# Mutating a nanobody against a DUF2007 domain-containing protein

The target, a DUF2007 domain-containing protein from the Terrabacteria group: MARPKTLVAAAEFDDRSQAEEAWALLNDAGIPANVETDPGPLGRRVVSRVFVHRRDLDEAQRVLTPYVTGLG

The starting nanobody (VHH): QVQLVESGGGLVQAGGSLRLSCAASERISRFYSVGWFRQAPGKEREFVAAIIVVFGRTDYADSVKGRFTISRDNNKNTISLQMNSLKPEDTAVYYCAAGRYSGGTPDPDDYDHWGQGTQVTVSS

This is the structural model for those sequences.
């Protein structure tokens, strides 16, 4: 268990660049966040997650909603 | 184009359970939301459950809360609906849909891609 239990994943992206953009939006909103990327079992499938403190989860997702709805 | 294929429907006695699956021809993460709608004869299509893929958040119609659970399998490009404590009024054709989240209760008009449907029949 390397990750503190107080940190939870607020969002999950296929591309690290999208996770970094989300991180920047959270940072601009004053919400501390970390981006972590998992290489898949074969090193080809990656998932990038943006972690925030559990207490910030709802606000983080509210801040990210316009960004997420613009993807696609 | 994107194809959604439902499976797992059938006939079940009241109080029983079924698990529906929706397989997508593209990665689930491409879609903002994926969900389930149902339509009984002579009625309009109604919302059952949805997942907002990026957030992993779920939303349910009041009529199914506590009985149905939507989940995502990242490794198989599938969305599942576990239906417990089934009632005759759950009888309908169930459709998987993918599209964009519009806020609040998902509207069928927000979903651009639909499966062919799978019949669920709950007998007394």
């Amino acid at each position: 268990m390397a990750r503190p239990k107080t940190l939870v994943a607020a969002a999950e992206f296929d591309d690290r660049s999208q996770a970094e953009e989300a991180w920047a939006l959270l940072n601009d909103a004053g919400i501390p966040a970390n981006v972590e990327t998992d290489p898949g079992p074969l090193g080809r499938r990656v998932v990038s997650r943006v972690f925030v403190h559990r207490r910030d989860l709802d606000e983080a997702q509210r801040v990210l909603t316009p960004y997420v709805t613009g993807l696609g | 184009q994107v194809q959604l294929v439902e499976s797992g429907g059938g006939l079940v006695q009241a109080g029983g359970s079924l698990r529906l699956s929706c397989a997508a021809s593209e990665r689930i993460s491409r879609f903002y939301s994926v969900g389930w709608f149902r339509q009984a004869p002579g009625k309009e299509r109604e919302f059952v459950a949805a997942i907002i893929v990026v957030f992993g958040r779920t939303d349910y119609a009041d009529s199914v809360k506590g009985r149905f659970t939507i989940s995502r399998d990242n490794n198989k490009n599938t969305i599942s609906l576990q239906m417990n404590s089934l009632k005759p009024e759950d009888t309908a054709v169930y459709y998987c849909a993918a599209g964009r989240y519009s806020g609040g209760t998902p509207d069928p008009d927000d979903y651009d891609h639909w499966g062919q449907g799978t019949q669920v029949t709950v007998s007394s």

The site comprised a strand of the target (Ala10 to Phe13), helical residues including Asp58, Gln61, Leu64, Thr65, Val68 and Thr69, and loop residues including Asp14, Arg45, Leu71 and Gly72. Numbering runs sequentially along each chain, without an antibody scheme. All structures and binding effects described here were computed, not measured.

In the starting model, the nanobody's CDR1 reached target Asp14 through Arg27 and Ser29, and target Val68 and Thr69 through Tyr32. CDR2 lay against the strand and helix, while framework Arg72 formed a salt bridge with target Glu12. Each mutant was made from, and compared with, the best design so far, called the parent.

## V54L

Predicted binding was weaker with V54L in CDR2. Val54 had nestled against target Ala11, Phe13 and Val68, its backbone hydrogen-bonded to that of Glu12. The mutant gave no reliable docked structure. Leucine is also hydrophobic but reaches farther, so it may have crowded this backbone pairing.

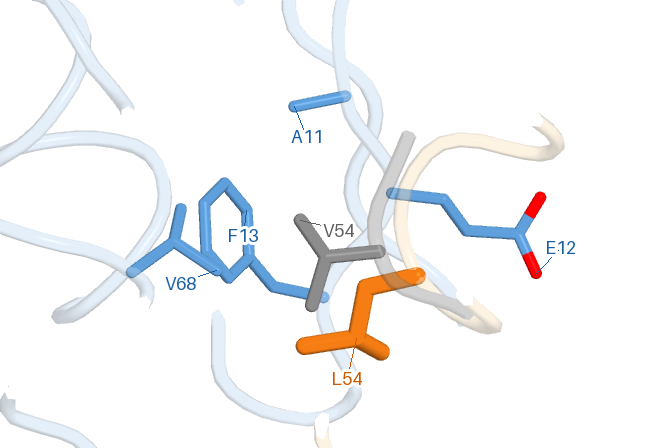
V54L near target Ala11, Glu12, Phe13 and Val68, with the old side chain gray, the new one orange and target residues blue. Here and below, any dashes link polar atoms that lie close in one sampled model; the text goes by what most predictions agree on, which may be fewer bonds.

## R100L

The CDR3 mutation R100L was predicted to diminish binding. Arg100 had only grazed target Thr69 and Leu71, yet the mutant could not be placed with confidence. Such light contacts did not explain the loss.

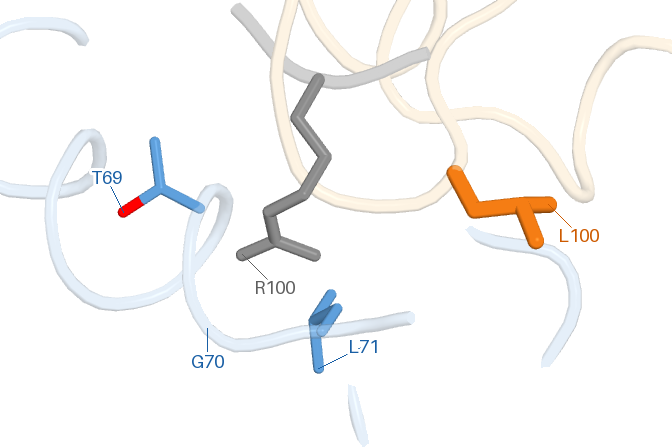
R100L beside target Thr69, Gly70 and Leu71.

## R27F and F55R

Combining R27F in CDR1 with F55R in CDR2 was predicted to destabilize the complex. Arg27 had formed a salt bridge with target Asp14, and Phe55 had rested on Ala11, Gln61, Leu64, Thr65 and Val68. No dependable pose emerged. Putting a charge on that largely nonpolar patch was plausibly costly, though the mutations were not separated.

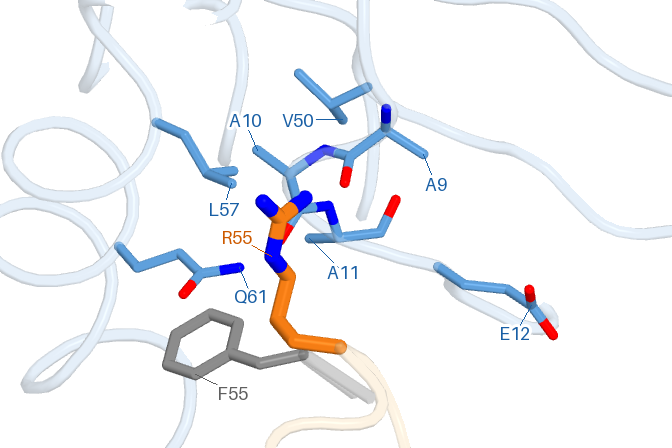
F55R with target Ala9 to Glu12, Val50, Leu57 and Gln61.

## R57D and Y101H

The mutant carrying R57D in CDR2 and Y101H in CDR3 was expected to be a weaker binder. Arg57 had paired with target Asp58 and hydrogen-bonded to Gln61, whereas Tyr101 had no persistent contact. The mutant's placement was uncertain. An aspartate facing Asp58 could have turned attraction into repulsion, but the histidine may also have mattered.

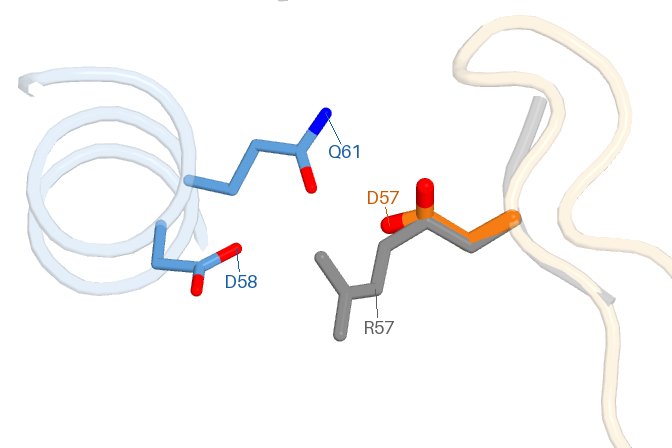
R57D opposite target Asp58 and Gln61.

## R27L

R27L in CDR1 left predicted binding about the same, and the parent was retained. The salt bridge to target Asp14 disappeared, and Leu27 merely brushed Asp14 and Arg45. Meanwhile, nanobody Asn74 gained packing and a backbone hydrogen bond with target Arg45, and Asn75 met target Arg44. Either the salt bridge contributed little or these contacts compensated.

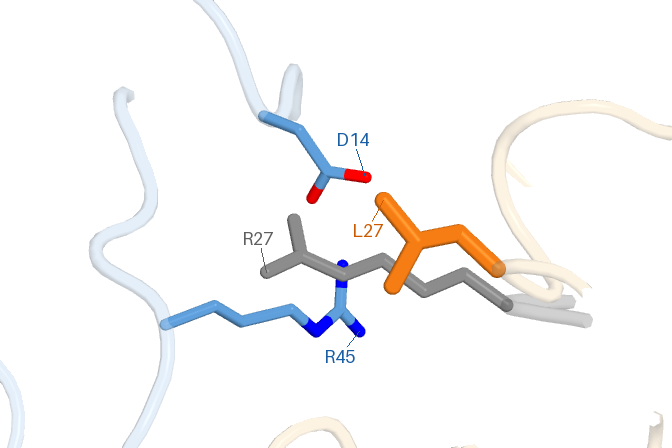
R27L near target Asp14 and Arg45.

## F55T and R100E

The calculation disfavored F55T in CDR2 together with R100E in CDR3. No trustworthy complex was found. Threonine was probably too small to cover the patch between target Ala11 and Val68 as phenylalanine had, although the charge reversal near target Thr69 and Leu71 could have contributed.

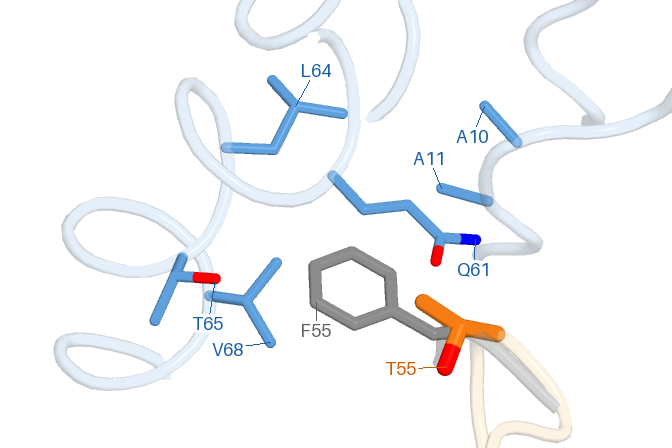
F55T among target Ala10, Ala11, Gln61, Leu64, Thr65 and Val68.

## F55L and R100Y

With F55L and R100Y, predicted binding was weaker, and the docking was unresolved. Leucine preserved the hydrophobic character of position 55 but lacked the broad ring that had spanned the target's strand and helix. Its effect could not be distinguished from that of losing Arg100.

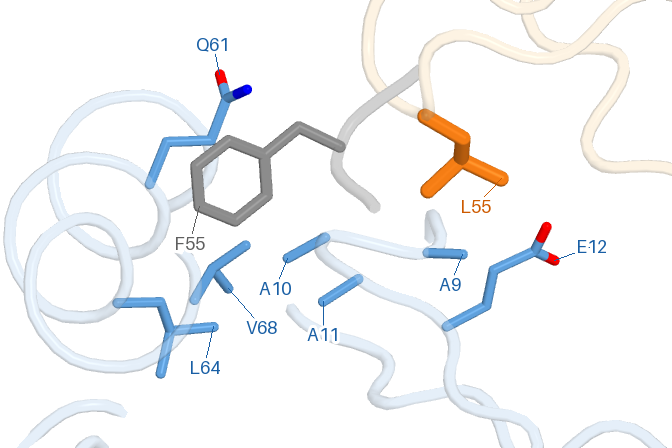
F55L with target Ala9 to Glu12, Gln61, Leu64 and Val68.

## V54N and R100Q

V54N paired with R100Q was predicted to diminish binding. The mutant had no well-defined pose. Asparagine brought a polar amide to a position that had faced nonpolar target Ala11, Phe13 and Val68, a likely mismatch, while glutamine removed a charge from CDR3. Either could have been responsible.

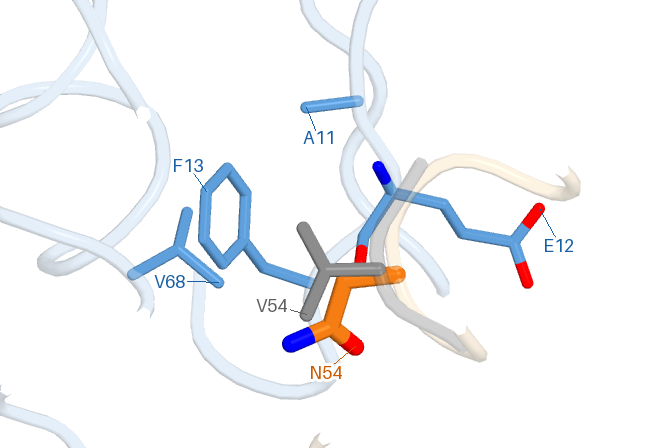
V54N near target Ala11, Glu12, Phe13 and Val68.

## R100G

R100G alone was predicted to destabilize the complex, and no convincing arrangement was obtained. Glycine removed the side chain beside target Thr69 and Leu71 and may have loosened CDR3. Since leucine had also been disfavored, Arg100 seemed to matter more to this parent than its sparse contacts suggested.

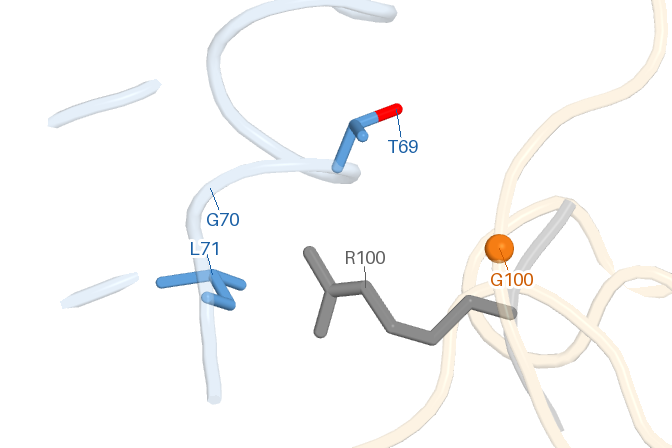
R100G beside target Thr69, Gly70 and Leu71.

## Y101F

Y101F in CDR3 was predicted to boost binding, and this mutant became the parent. The mutation removed only a hydroxyl group. Neither ring held a consistent contact with the target in this comparison, so the contacts offered no explanation.

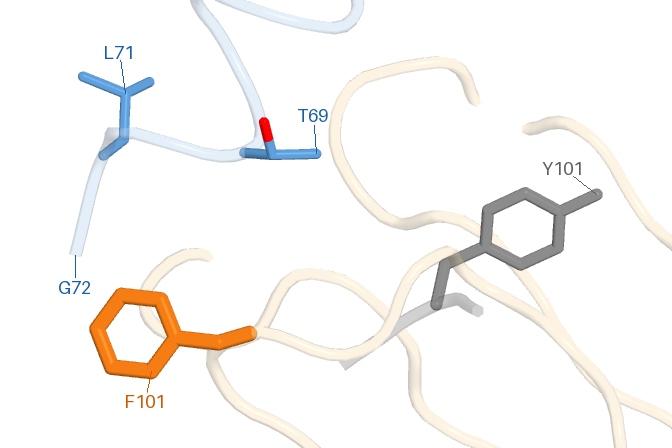
Y101F with target Thr69, Leu71 and Gly72.

## F31L

The F31L mutant, altered in CDR1, was expected to be a stronger binder. Phe31 had made no lasting contact, whereas Leu31 settled against target Leu71, and the nanobody shifted. Its Arg30 gained a salt bridge with target Glu12 and packing against Glu12 and Phe13. In exchange, Ser29 lost its hydrogen bond to target Asp14, and Tyr32 left Val68 and Thr69.

The smaller hydrophobic side chain apparently allowed a better overall seating. F31L joined Y101F in the parent.

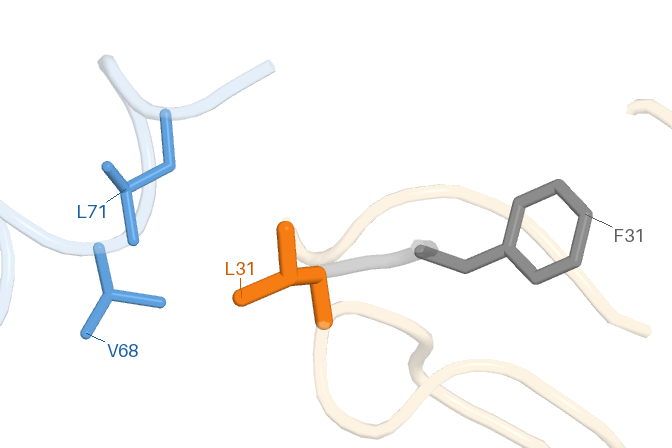
F31L near target Val68 and Leu71.

## F55H

Predicted binding was much weaker with F55H in CDR2. In the new parent, Phe55 had lain against target Ala11, Gln61, Leu64 and Val68, with a backbone hydrogen bond to Gln61. The mutant could not be docked reliably. This single mutation suggested that a ring was not enough, histidine being smaller and more polar than the patch preferred.

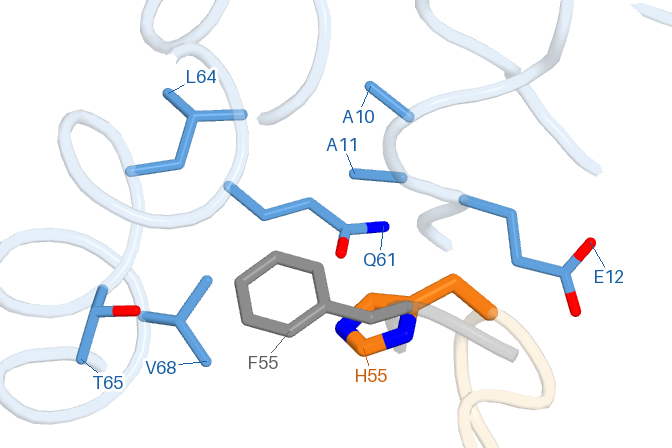
F55H among target Ala10 to Glu12, Gln61, Leu64, Thr65 and Val68.

## S102N and G103S

The CDR3 pair S102N and G103S was disfavored by the calculation. Before and after, position 102 skimmed target Thr69 and position 103 skimmed Thr65 and Thr69. Nanobody Arg57 even gained packing against target Gln61. The contacts did not account for the result, though replacing glycine may have strained the loop.

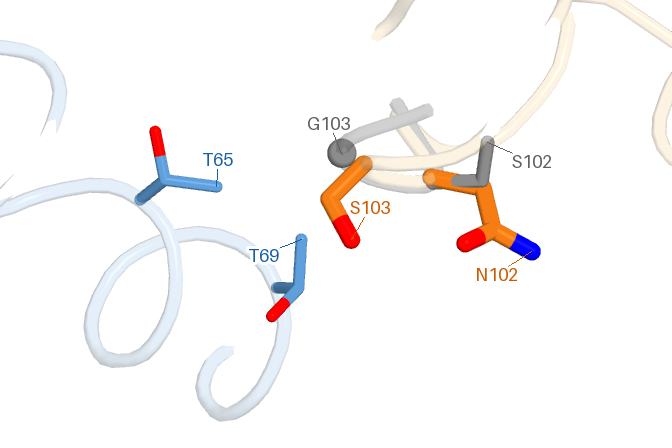
S102N and G103S beside target Thr65 and Thr69.

## R57S

R57S in CDR2 was predicted to destabilize the complex severely. Serine is short and uncharged, so it could not reproduce the salt bridge to target Asp58 and was unlikely to reach Gln61. No credible pose remained. Removing the arginine was thus costly even without introducing a repulsive charge.

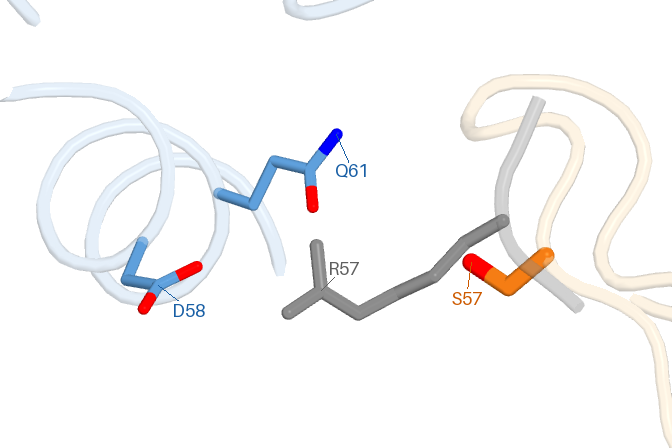
R57S opposite target Asp58 and Gln61.

## V54I and R57I

The CDR2 double mutant V54I and R57I was expected to be a far weaker binder, and its position on the target was uncertain. Ile57 could offer neither a charge to target Asp58 nor a side-chain hydrogen bond to Gln61. Given R57S, that loss might have sufficed, leaving it unknown whether the larger Ile54 fitted against target Phe13 and Val68.

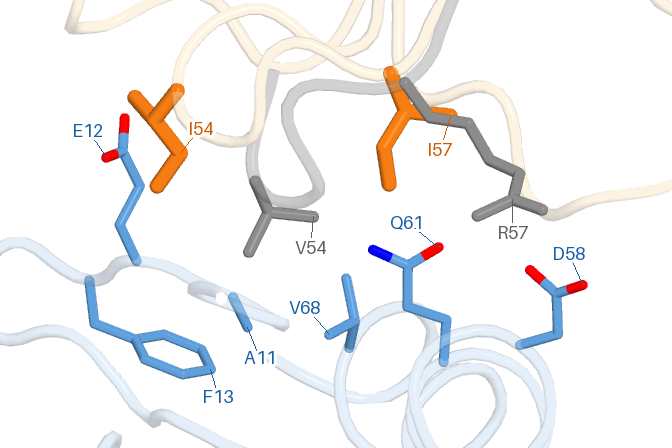
V54I and R57I with target Ala11, Glu12, Phe13, Asp58, Gln61 and Val68.

## S102V

Predicted binding was essentially unchanged by S102V in CDR3, which was not kept. Valine, like serine, made only glancing contact with target Thr69. This peripheral position seemed to have little use for added hydrophobicity.

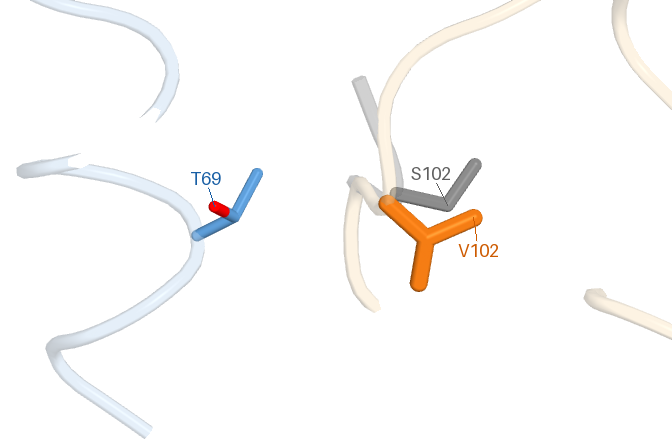
S102V beside target Thr69.

## R100L

Made in the parent carrying F31L and Y101F, R100L had little effect on predicted binding and was not carried forward. Both arginine and leucine rested against target Gly72, and the mutant regained the salt bridge between framework Arg72 and target Glu12. The same mutation had been disfavored earlier, so the need for arginine apparently depended on the surrounding sequence and pose.

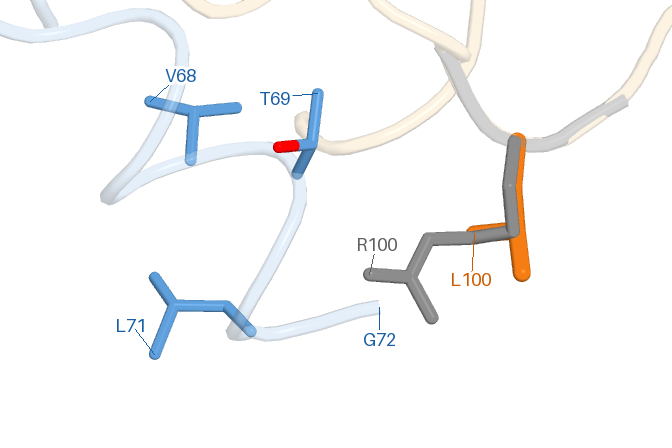
R100L with target Val68, Thr69, Leu71 and Gly72.

## R30N and F101Y

R30N in CDR1 with F101Y in CDR3 was predicted to stabilize the complex, and both were kept. Arg30 had formed salt bridges with target Glu12 and Asp14 and lain against them, Phe13 and Val47. Asn30 instead hydrogen-bonded to the backbone and side chain of Glu12, and met Asp14 through packing and a backbone hydrogen bond. A short amide may have suited this strand edge better than a long, flexible arginine.

Phe101 had by then been touching target Thr65 and Thr69, and the restored tyrosine kept only Thr69. Nanobody Arg100 gained a hydrogen bond to the backbone of target Val68, and Arg57 added packing against Gln61. Neither mutation could be credited alone.

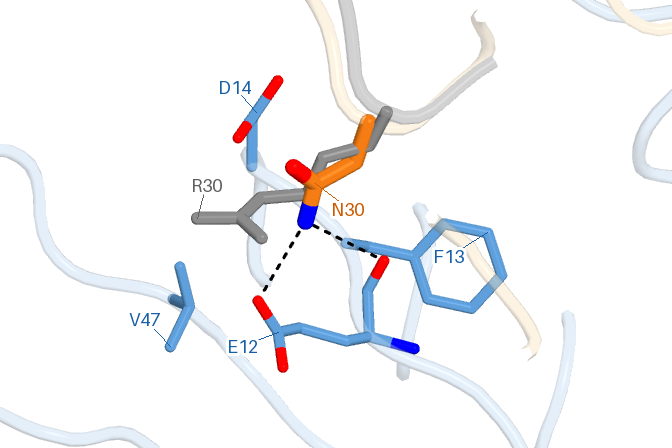
R30N near target Glu12, Phe13, Asp14 and Val47.

## F55L and G103V

Together, F55L in CDR2 and G103V in CDR3 were predicted to diminish binding sharply. The modelling reached no firm pose. Leucine again removed the ring from the patch around target Leu64, while valine added bulk where glycine had just reached Thr65 and Thr69. Both were plausible causes.

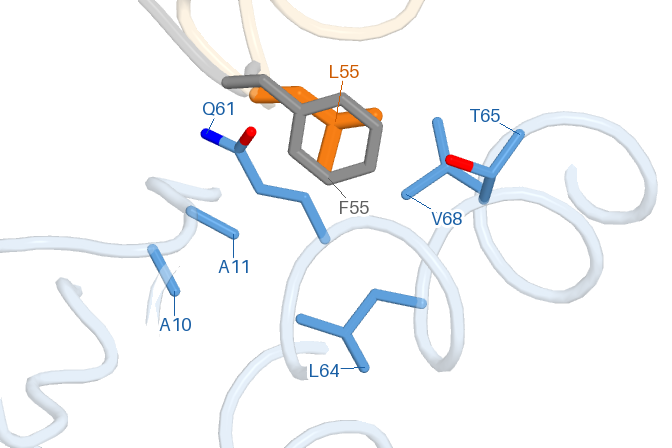
F55L among target Ala10, Ala11, Gln61, Leu64, Thr65 and Val68.

## The resulting nanobody

The best design was the R30N and F101Y mutant: QVQLVESGGGLVQAGGSLRLSCAASERISNLYSVGWFRQAPGKEREFVAAIIVVFGRTDYADSVKGRFTISRDNNKNTISLQMNSLKPEDTAVYYCAAGRYSGGTPDPDDYDHWGQGTQVTVSS

Because position 101 had returned to tyrosine, it differed from the start only by R30N and F31L. Its predicted binding was much stronger than that of the starting nanobody, and its interface was modelled with confidence.

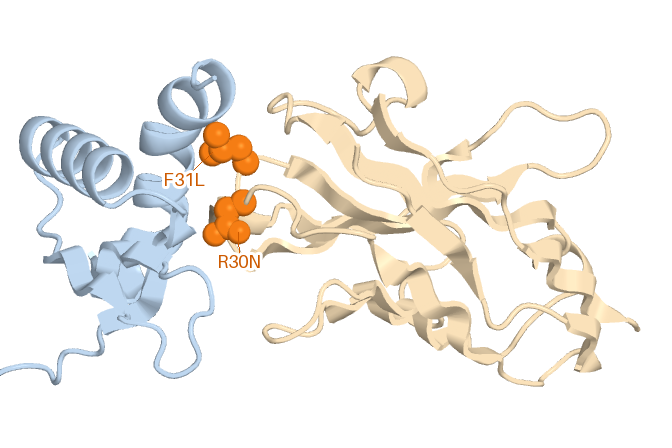
The final complex, with the target pale blue, the nanobody pale orange and side chains that differ from the start shown as orange spheres.

## What this target wants from a binder

The predictions favored an intact CDR2 core: compact, hydrophobic Val54 pairing with the backbone of target Glu12, a large nonpolar ring at 55 covering Ala11 and the helix, and a long, positive side chain at 57 reaching Asp58 and Gln61. Every mutant altered at these positions was disfavored, though many carried a second mutation.

In CDR1, the calculations favored leucine at 31, against target Phe13 and Leu71, and, alongside Tyr101, a hydrogen-bonding asparagine at 30 facing Glu12 and Asp14. Arg27 kept its salt bridge to Asp14 but lay near the like charge of target Arg45, and had been replaceable by leucine in the starting design.

In CDR3, arginine was the safest predicted choice at 100, finally hydrogen-bonding to the backbones of target Val68 and Leu71. An aromatic residue at 101 rested on Thr69, and position 102 tolerated valine. The predictions argued against lengthening Val54 to leucine, making position 55 smaller or more polar, removing the charge at 57 and, less certainly, replacing Gly103.